Engineer: The target is a PucR family transcriptional regulator from Streptomyces, perhaps one domain of it. The binder, a nanobody, covers a mostly helical surface where greasy side chains lie among polar and charged ones. Most of its contacts come from CDR3, with some from CDR1 and CDR2.
Target sequence: MTDASTDPRVGALLELTQGLLTRYTELASSVAGQLPGPVRAELVDHVQTVAQEARDRYAEIAAMPYQSAADRIEDYARQPGIDDAQRRILRGAVRVARGEQL
Starting binder sequence: EVQLLESGGGLVQPGGSLRLSCAASGRTFSLFSMGWFRQAPGKGREFVATINWNGDSTYYGDSVKGRFTISRDNSKNTAYLQMNSLRAEDTAVYYCAADVLFFAGPDFWGLYSYWGQGTQVTVSS

Modelled complex:
Amino acid sequence: MTDASTDPRVGALLELTQGLLTRYTELASSVAGQLPGPVRAELVDHVQTVAQEARDRYAEIAAMPYQSAADRIEDYARQPGIDDAQRRILRGAVRVARGEQL
Amino acid sequence: EVQLLESGGGLVQPGGSLRLSCAASGRTFSLFSMGWFRQAPGKGREFVATINWNGDSTYYGDSVKGRFTISRDNSKNTAYLQMNSLRAEDTAVYYCAADVLFFAGPDFWGLYSYWGQGTQVTVSS
Repeated sequence: MTDASTDPRVGALLELTQGLLTRYTELASSVAGQLPGPVRAELVDHVQTVAQEARDRYAEIAAMPYQSAADRIEDYARQPGIDDAQRRILRGAVRVARGEQL
Repeated sequence: EVQLLESGGGLVQPGGSLRLSCAASGRTFSLFSMGWFRQAPGKGREFVATINWNGDSTYYGDSVKGRFTISRDNSKNTAYLQMNSLRAEDTAVYYCAADVLFFAGPDFWGLYSYWGQGTQVTVSS
């Protein structure tokens, strides 16, 4: 898991995407050496196009705001109408969500 | 962005071993596949080895298969190249490269987005 994938949903999508792209580039590499030069060059250009699109998508994902479960609970606890007893319970939940012992 | 710094190069006798390290800085190292390339004087850049982001796929150039091993430690943001049974022909500047995609083989070396400055390996008596 990476820092950019502290959201479990982002992490799972990144792993799936990298796995698929790895299979794609492995296939491209396995055939490239047997292609005529002009056809090989077209394959490299296609891979470069796919690679650039993937890099752009990864950059967009890395820039997305992320709130962990702990962060969402803290935001909820700050709302008007949450009393002190409720807030104490929610702060305990935050510590558990972050892996702390109470 | 990502910055790559190679280390571990040096002078070694034929038959010896070296381990190169590539330390990466940046928030997304564990999303990156890593590669090693080399360039001998007067020659083009040659593909050596590559490893995907989680380490479960590797690919080696024919001239180094069985002698070199690529690995990574994501907790240290570092890729490694273990070079055994070194030969005079292995003398080159070794470069680390990175990209979010895994490029297996020599045909795609120009597609790596990030490159280190290189570390010299000299195999000589």
What holds the two together at the outset?

Analyst: In the model, binder Phe108 has the broadest contact, against target Ala28, Ser29, Ala32, Leu43, Val44 and Val47. Binder Asp99 forms a salt bridge with target Arg55, and Leu101 rests on target Leu21 and Ala51. Both the interfaces and the verdicts on binding are computed, by scoring modelled complexes; nothing here is measured.

Engineer: What would you expect Asp107Phe, Phe108Tyr and Trp109Phe, all in CDR3, to do to the strength of binding, if anything?

Analyst: Probably weaken it, by a large margin. Asp107 touches target Ala32, Phe108 fills the greasy patch, and Trp109 has no steady contact. The mutant's own contacts can't be modelled reliably. One possible reason is that tyrosine brings a polar hydroxyl to a mostly greasy site, but the three mutations can't be separated. All three original residues stay.

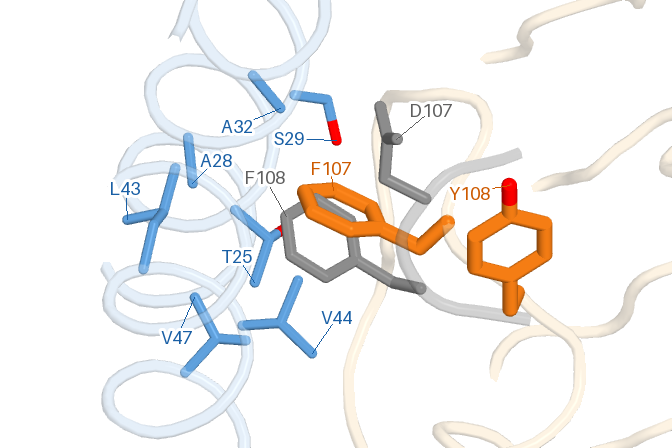
Close-up of Phe108Tyr and Asp107Phe laid onto the earlier design's pose, with the old side chains gray, the new ones orange and target residues including Ala32, Leu43 and Val47 blue. The close-ups each come from a single predicted structure, whose polar contacts are dashed; a bond that most other predictions lack is treated as absent in the text.

Engineer: If we make Ser30Tyr in CDR1 with Leu101Phe and Phe103Arg in CDR3, do we lose affinity?

Analyst: Yes, affinity is predicted to fall. Ser30 has no steady contact, Leu101 meets target Leu21 and Ala51, and Phe103 lies against target Thr25 and Val47. The new contacts are uncertain. Arginine swaps a greasy ring for a charge beside Val47, a plausible cost, though the group doesn't show which mutation matters. The best design so far is unchanged.

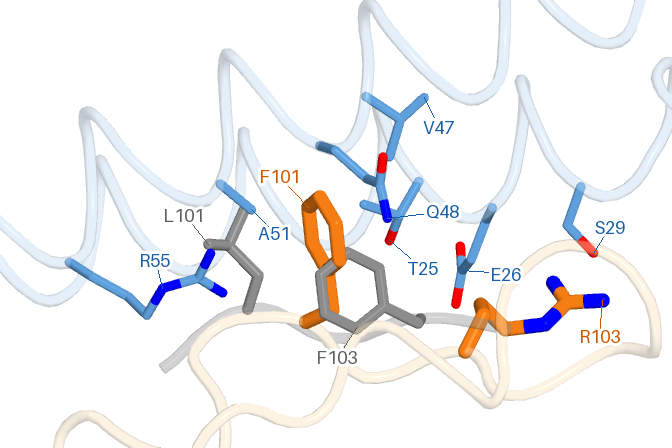
Close-up of Leu101Phe and Phe103Arg, with target residues including Thr25, Val47, Ala51 and Arg55.

Engineer: Does Leu101Lys, on its own, strengthen how the binder holds onto the target?

Analyst: No, predicted binding gets much weaker. Leu101 sits against target Leu21 and Ala51, both greasy. Where the lysine settles is unclear, but a positive charge is likely a poor replacement for leucine in those surroundings. Leu101 is kept.

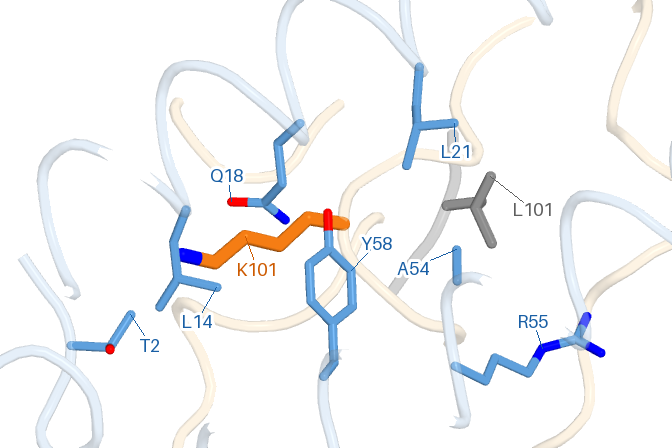
Close-up of Leu101Lys laid onto the earlier design's pose, with target residues including Leu14, Leu21, Ala54 and Arg55.

Engineer: With respect to the target, is the mutant with Leu31Thr in CDR1 and Phe102Asn and Asp107Val in CDR3 predicted to improve on the best design so far?

Analyst: No, it is predicted to be a large step backward. Leu31 touches target Leu14, and its backbone hydrogen-bonds to target Gln18. Phe102 covers target Thr22 and Glu26, with a backbone hydrogen bond to Thr25, while Asp107 meets Ala32. The replacements have no dependable modelled contacts. Losing greasy bulk at 31 and 102 may hurt, but the blame can't be divided. None of the three is kept.

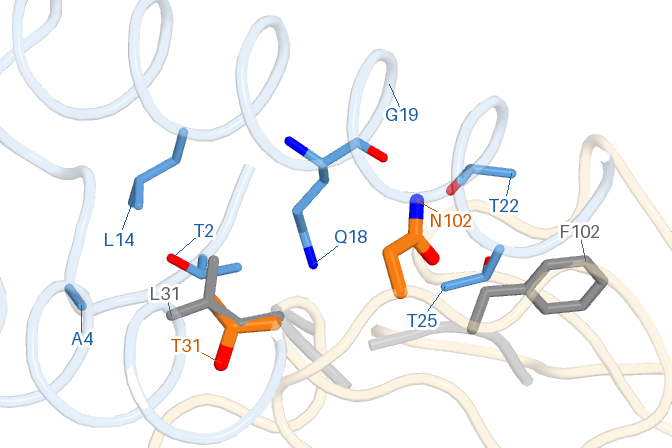
Close-up of Phe102Asn and Leu31Thr laid onto the earlier design's pose, with target residues including Leu14, Gln18, Thr22 and Thr25.

Engineer: What is the net effect on binding of adding Leu31Tyr in CDR1 and Asp99Leu and Phe103Tyr in CDR3?

Analyst: A large net loss in predicted binding. Asp99 starts with a salt bridge to target Arg55, Leu31 with its contacts to Leu14 and Gln18, and Phe103 with Thr25 and Val47. The mutant's interface is too uncertain to read. Still, leucine has no charge to offer Arg55, which may be part of the loss. The design goes on without these changes.

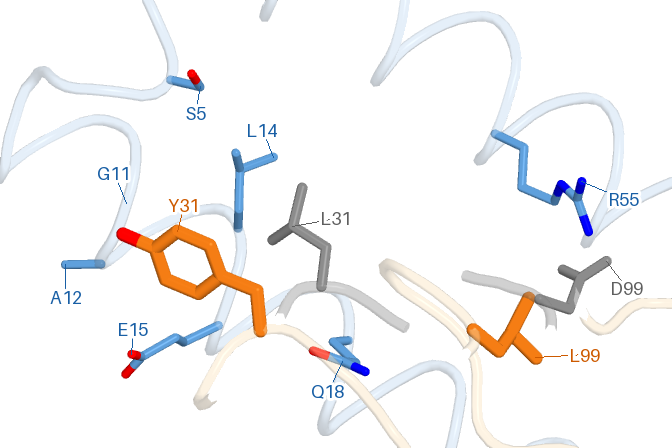
Close-up of Leu31Tyr and Asp99Leu, with target residues including Leu14, Gln18 and Arg55.

Engineer: Where does the mutant with Arg27Tyr and Leu31Lys in CDR1, Ser57Arg in CDR2 and Phe108Tyr in CDR3 land relative to the best design so far?

Analyst: Below it, by prediction. Arg27 only grazes target Asp3, Leu31 holds Leu14 and Gln18, Ser57 hydrogen-bonds to Glu26, and Phe108 covers the greasy patch. What replaces those contacts isn't clear. Lysine near Leu14 and tyrosine in the patch both add polarity to greasy places, a possible cause that four joint mutations can't confirm. All four are dropped.

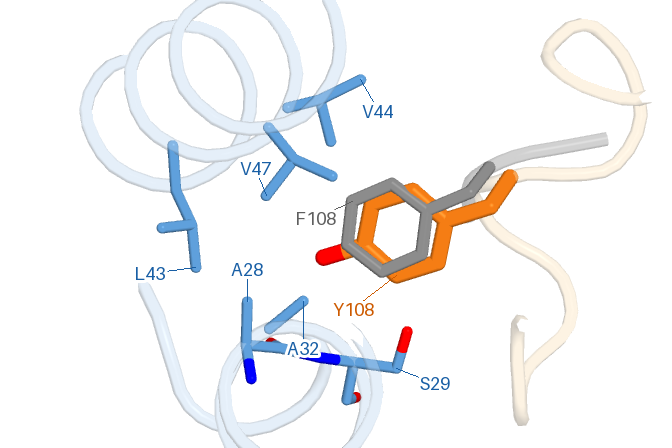
Close-up of Phe108Tyr, with target residues including Ala28, Leu43, Val44 and Val47.

Engineer: What would you expect Ala104Val, in CDR3, to do to the strength of binding?

Analyst: Probably strengthen it. The backbone hydrogen bond from residue 104 to target Ser29 remains, and the valine side chain now touches Ser29 as well. That little extra bulk may be what helps. Nearby, Val100 gains target Ala54, while Phe103 loses Thr25 and Leu111 loses Val47. Val104 is carried forward.

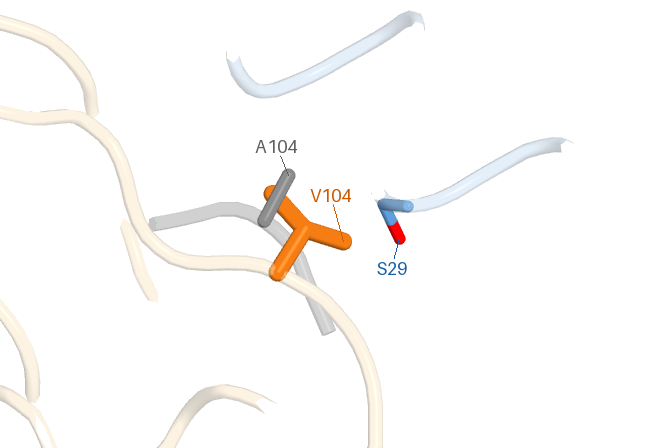
Close-up of Ala104Val beside target Ser29.

Engineer: If we make Asn52Arg and Tyr59Phe in CDR2 together with Asp99Gly in CDR3, do we lose affinity?

Analyst: Yes, a large drop is predicted. Asn52 lies against target Thr22, Tyr59 has only a faint contact with Glu26, and Asp99 pairs with Arg55. The model gives no trustworthy view of the new contacts. Glycine has no side chain to pair with Arg55, a likely weakness, though the other two changes may contribute. The best design so far still has Val104 as its only mutation.

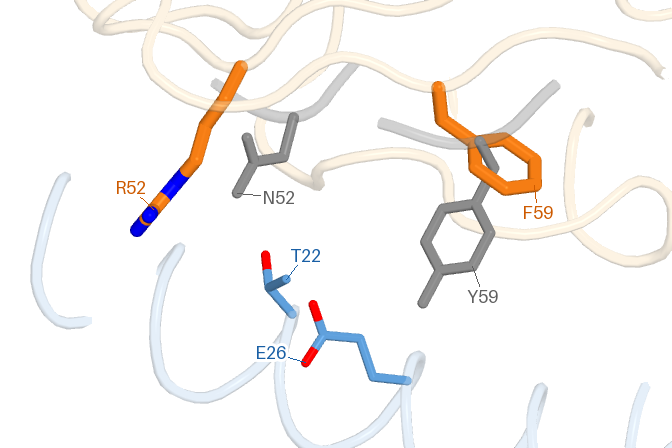
Close-up of Asn52Arg and Tyr59Phe, with target Thr22 and Glu26.

Engineer: Does Phe108Trp strengthen how the binder holds onto the target?

Analyst: No, binding is predicted to get weaker. Phe108 spans target Ala28, Ser29, Ala32, Leu43, Val44 and Val47. Tryptophan is also aromatic and largely greasy, so its greater size is the likelier problem, though its placement is uncertain. Phe108 stays.

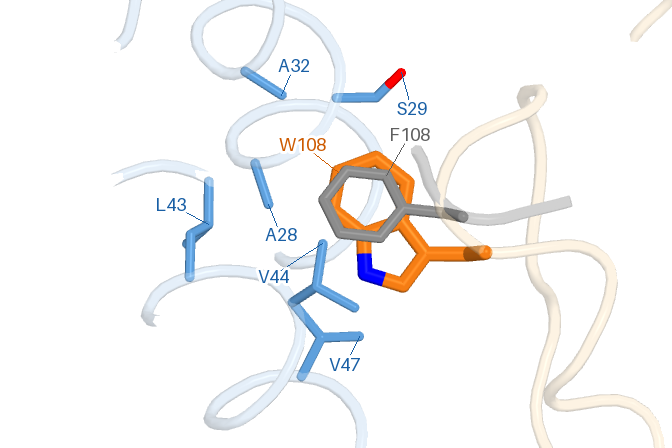
Close-up of Phe108Trp, with target residues including Ala32, Leu43, Val44 and Val47.

Engineer: Is the mutant with Leu31Ser in CDR1 and Val100Arg, Leu101Phe and Asp107Glu in CDR3 predicted to improve on the best design so far?

Analyst: Yes, an improvement is predicted. Ser31 keeps the backbone hydrogen bond to target Gln18 but gives up Leu14. Arg100 also keeps its backbone bond to Gln18 and touches Tyr58, without Val100's contacts to Ala54 and Arg55. Phe101 reaches Leu14, Thr17, Gln18, Leu21, Ala54 and Arg55, where Leu101 met Leu21, Thr25 and Ala51. Glu107 touches Ala32, whereas Asp107 had a salt bridge with Arg40. The larger ring at 101 may help, but the gain belongs to the group. All four are carried forward.

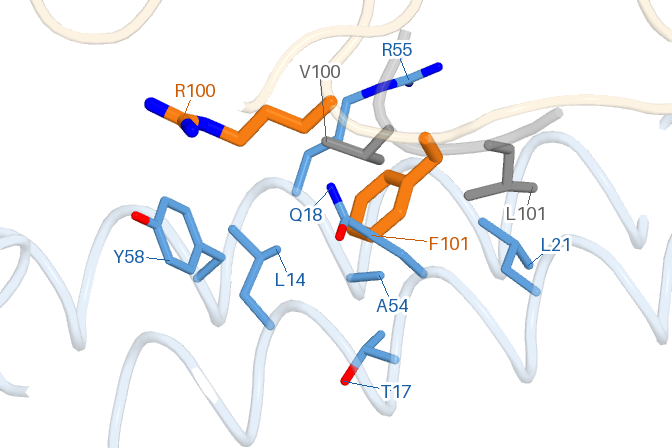
Close-up of Leu101Phe and Val100Arg, with target residues including Leu14, Leu21, Arg55 and Tyr58.

Engineer: What is the net effect of Trp53Phe and Ser57Ile in CDR2 with Ser113Ala at the end of CDR3?

Analyst: A net gain in predicted binding. Phe53 keeps the contact with target Gln18, and residue 57 has no steady contact before or after. Ser113 hydrogen-bonds to Arg55, while Ala113 only rests against it. These contacts don't explain the gain, nor which mutation brings it. All three join the best design so far.

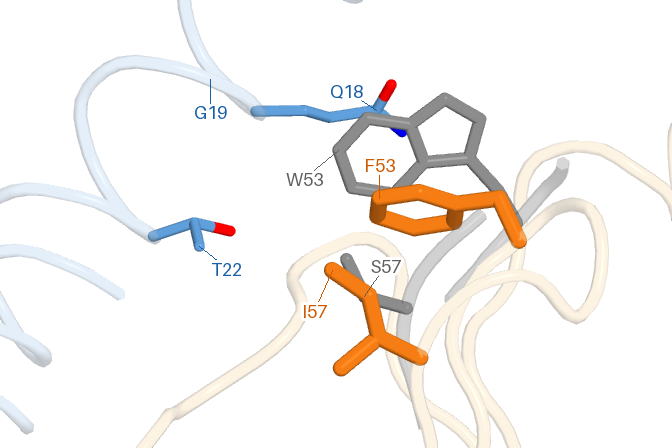
Close-up of Trp53Phe and Ser57Ile, with target Gln18, Gly19 and Thr22.

Engineer: Where does the Ser30Gly mutant, changed in CDR1, land relative to the best design so far?

Analyst: Far below it, by prediction. Neither serine nor glycine has a steady contact with the target, so the contacts don't account for the drop. Glycine makes a chain more flexible, which might unsettle the loop, but that is only a guess. Ser30 is retained.

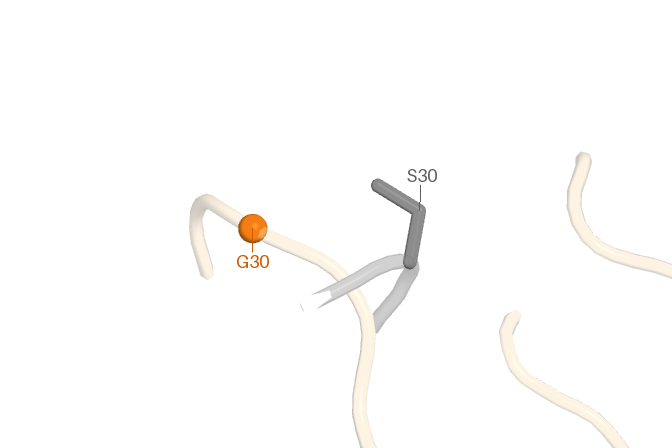
Close-up of Ser30Gly, with the old binder laid onto the new pose and no target residue near enough to draw.

Engineer: What would you expect Gly105Trp, in CDR3, to do to binding?

Analyst: Probably weaken it, and severely. Gly105 only brushes target Ser29, while Trp105 covers Ala28, Ser29, Ala32, Leu43 and Val44. Meanwhile, the backbone hydrogen bonds from Phe102 to Thr22 and from Val104 to Thr25 disappear, as does Phe101's contact with Gln18. The bulky side chain may be displacing its neighbors, costing more than it adds. Gly105 stays.

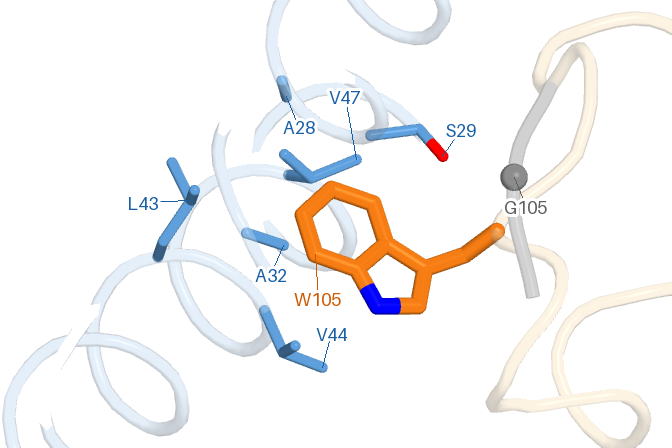
Close-up of Gly105Trp, with target residues including Ala28, Ala32, Leu43 and Val44.

Engineer: If we make Glu107Asp, do we lose affinity?

Analyst: Yes, and the predicted loss is large. Glu107 touches target Ala32; Asp107 instead forms a salt bridge with Arg40 and meets Val44. Contacts also appear elsewhere, including a hydrogen bond from Tyr59 to Glu26. On contacts alone this looks no poorer, so they don't explain the result. Aspartate has the same charge but is shorter, so length may matter. Glu107 is kept.

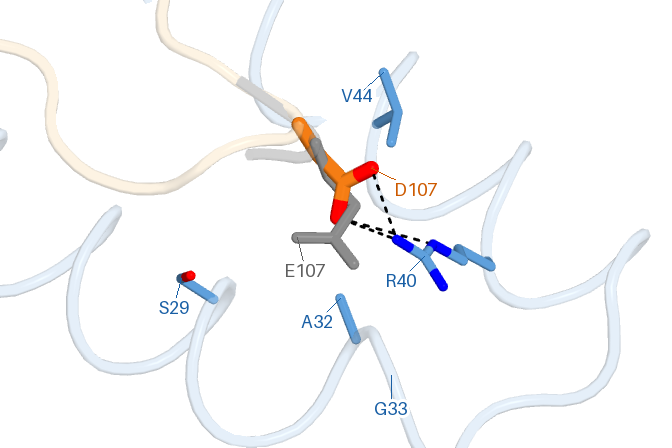
Close-up of Glu107Asp, with target residues including Ala32, Arg40 and Val44.

Engineer: Does combining Arg27Tyr in CDR1, Phe53Gln in CDR2, and Val104Tyr and Leu111His in CDR3 strengthen the hold on the target?

Analyst: No, predicted binding gets much weaker. Arg27 loses its salt bridge with target Asp3, and Tyr27 has no steady contact. Gln53 hydrogen-bonds to Gln18, which Phe53 merely touched. Tyr104 adds Thr22 to the existing contacts with Thr25 and Glu26. His111 keeps Gln48 and the backbone bond to Arg55 but loses Val47. The lost charge pair is one plausible cause, not an isolated one. The design keeps its original four residues here.

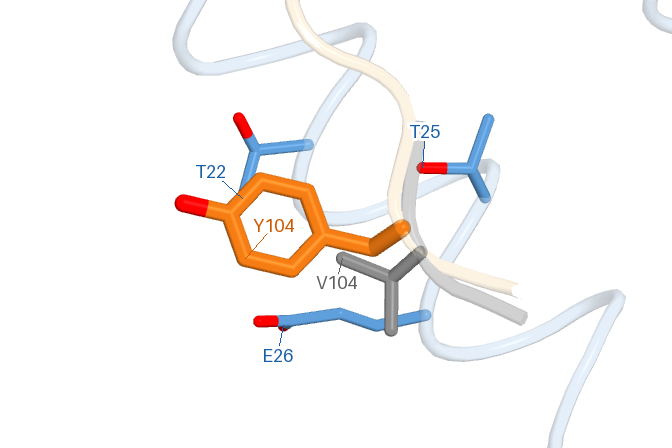
Close-up of Val104Tyr, with target Thr22, Thr25 and Glu26.

Engineer: Is the Asp99Tyr mutant predicted to be an improvement on the best design so far?

Analyst: No, a large step backward is predicted. Asp99 forms the salt bridge with target Arg55. Tyrosine's new contacts are unclear, but it lacks the negative charge that pairs with arginine, and this time nothing else changes. Asp99 remains.

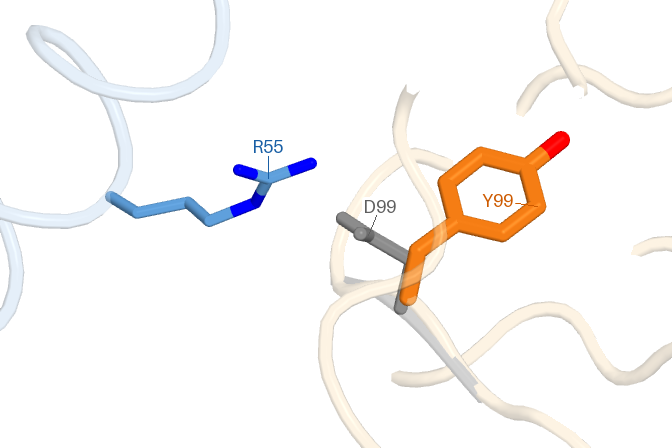
Close-up of Asp99Tyr laid onto the earlier design's pose, with target Arg55.

Engineer: What is the net effect of Tyr112Leu, late in CDR3?

Analyst: A net gain in predicted binding. Neither tyrosine nor leucine has a steady contact with the target, so the interface offers no explanation. An effect on the loop's own shape is possible but not shown. Leu112 is carried forward.

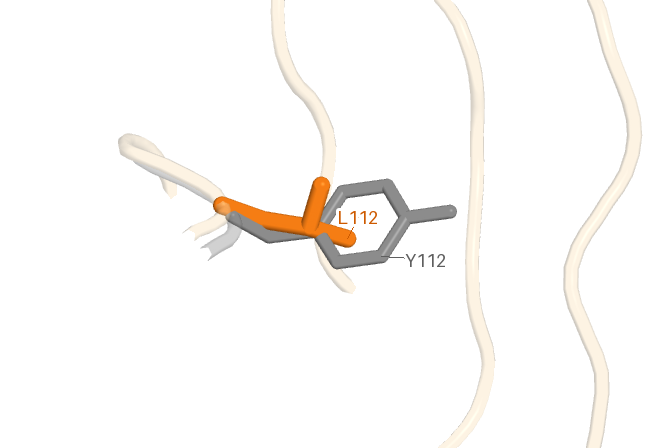
Close-up of Tyr112Leu, with no target residue near enough to draw.

Engineer: Which design finishes as the overall best?

Analyst: The one carrying Leu31Ser, Trp53Phe, Ser57Ile, Val100Arg, Leu101Phe, Ala104Val, Asp107Glu, Tyr112Leu and Ser113Ala. It is predicted to bind far better than the start, through a confidently modelled interface.
Final binder sequence: EVQLLESGGGLVQPGGSLRLSCAASGRTFSSFSMGWFRQAPGKGREFVATINFNGDITYYGDSVKGRFTISRDNSKNTAYLQMNSLRAEDTAVYYCAADRFFFVGPEFWGLLAYWGQGTQVTVSS

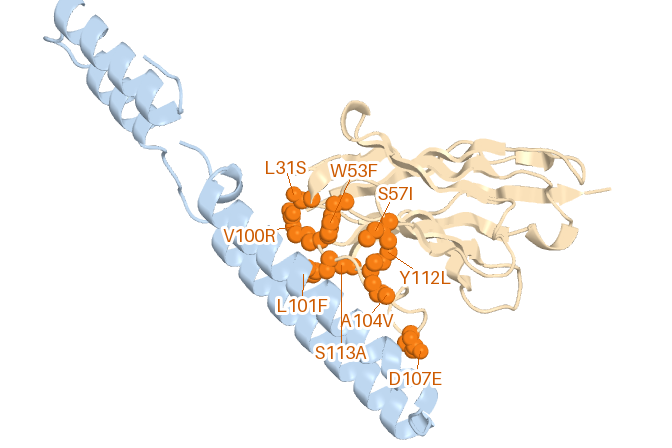
The whole final complex, target pale blue and binder pale orange, with side chains that differ from the start shown as orange spheres.

Engineer: What does this target want from a binder?

Analyst: The predictions favor a CDR3 that is greasy at its center and charged at chosen points. Position 108 wants phenylalanine: tryptophan alone is worse, and tyrosine appears only in losing groups. Position 101 wants a greasy side chain, since lysine alone fails badly. Phenylalanine there belongs to one losing group and one winning group, so its edge over leucine is unproven. Position 99 wants aspartate facing target Arg55; tyrosine alone is much worse, and leucine and glycine fare badly in groups.

Small differences count too. Valine beats alanine at 104, and glutamate beats aspartate at 107, even though aspartate gains a salt bridge with Arg40. Position 105 favors glycine over tryptophan, a warning that more contact isn't always better. Arg27, facing target Asp3, and Phe102 and Phe103 are also worth keeping, though their replacements were tried only in groups. At position 31, serine appears in a winning group and keeps the backbone bond to Gln18, while threonine, tyrosine and lysine appear only in losing ones.

Finally, don't judge a position by contact alone. Ser30 and Leu112 are favored without touching the target steadily, for reasons the models leave open.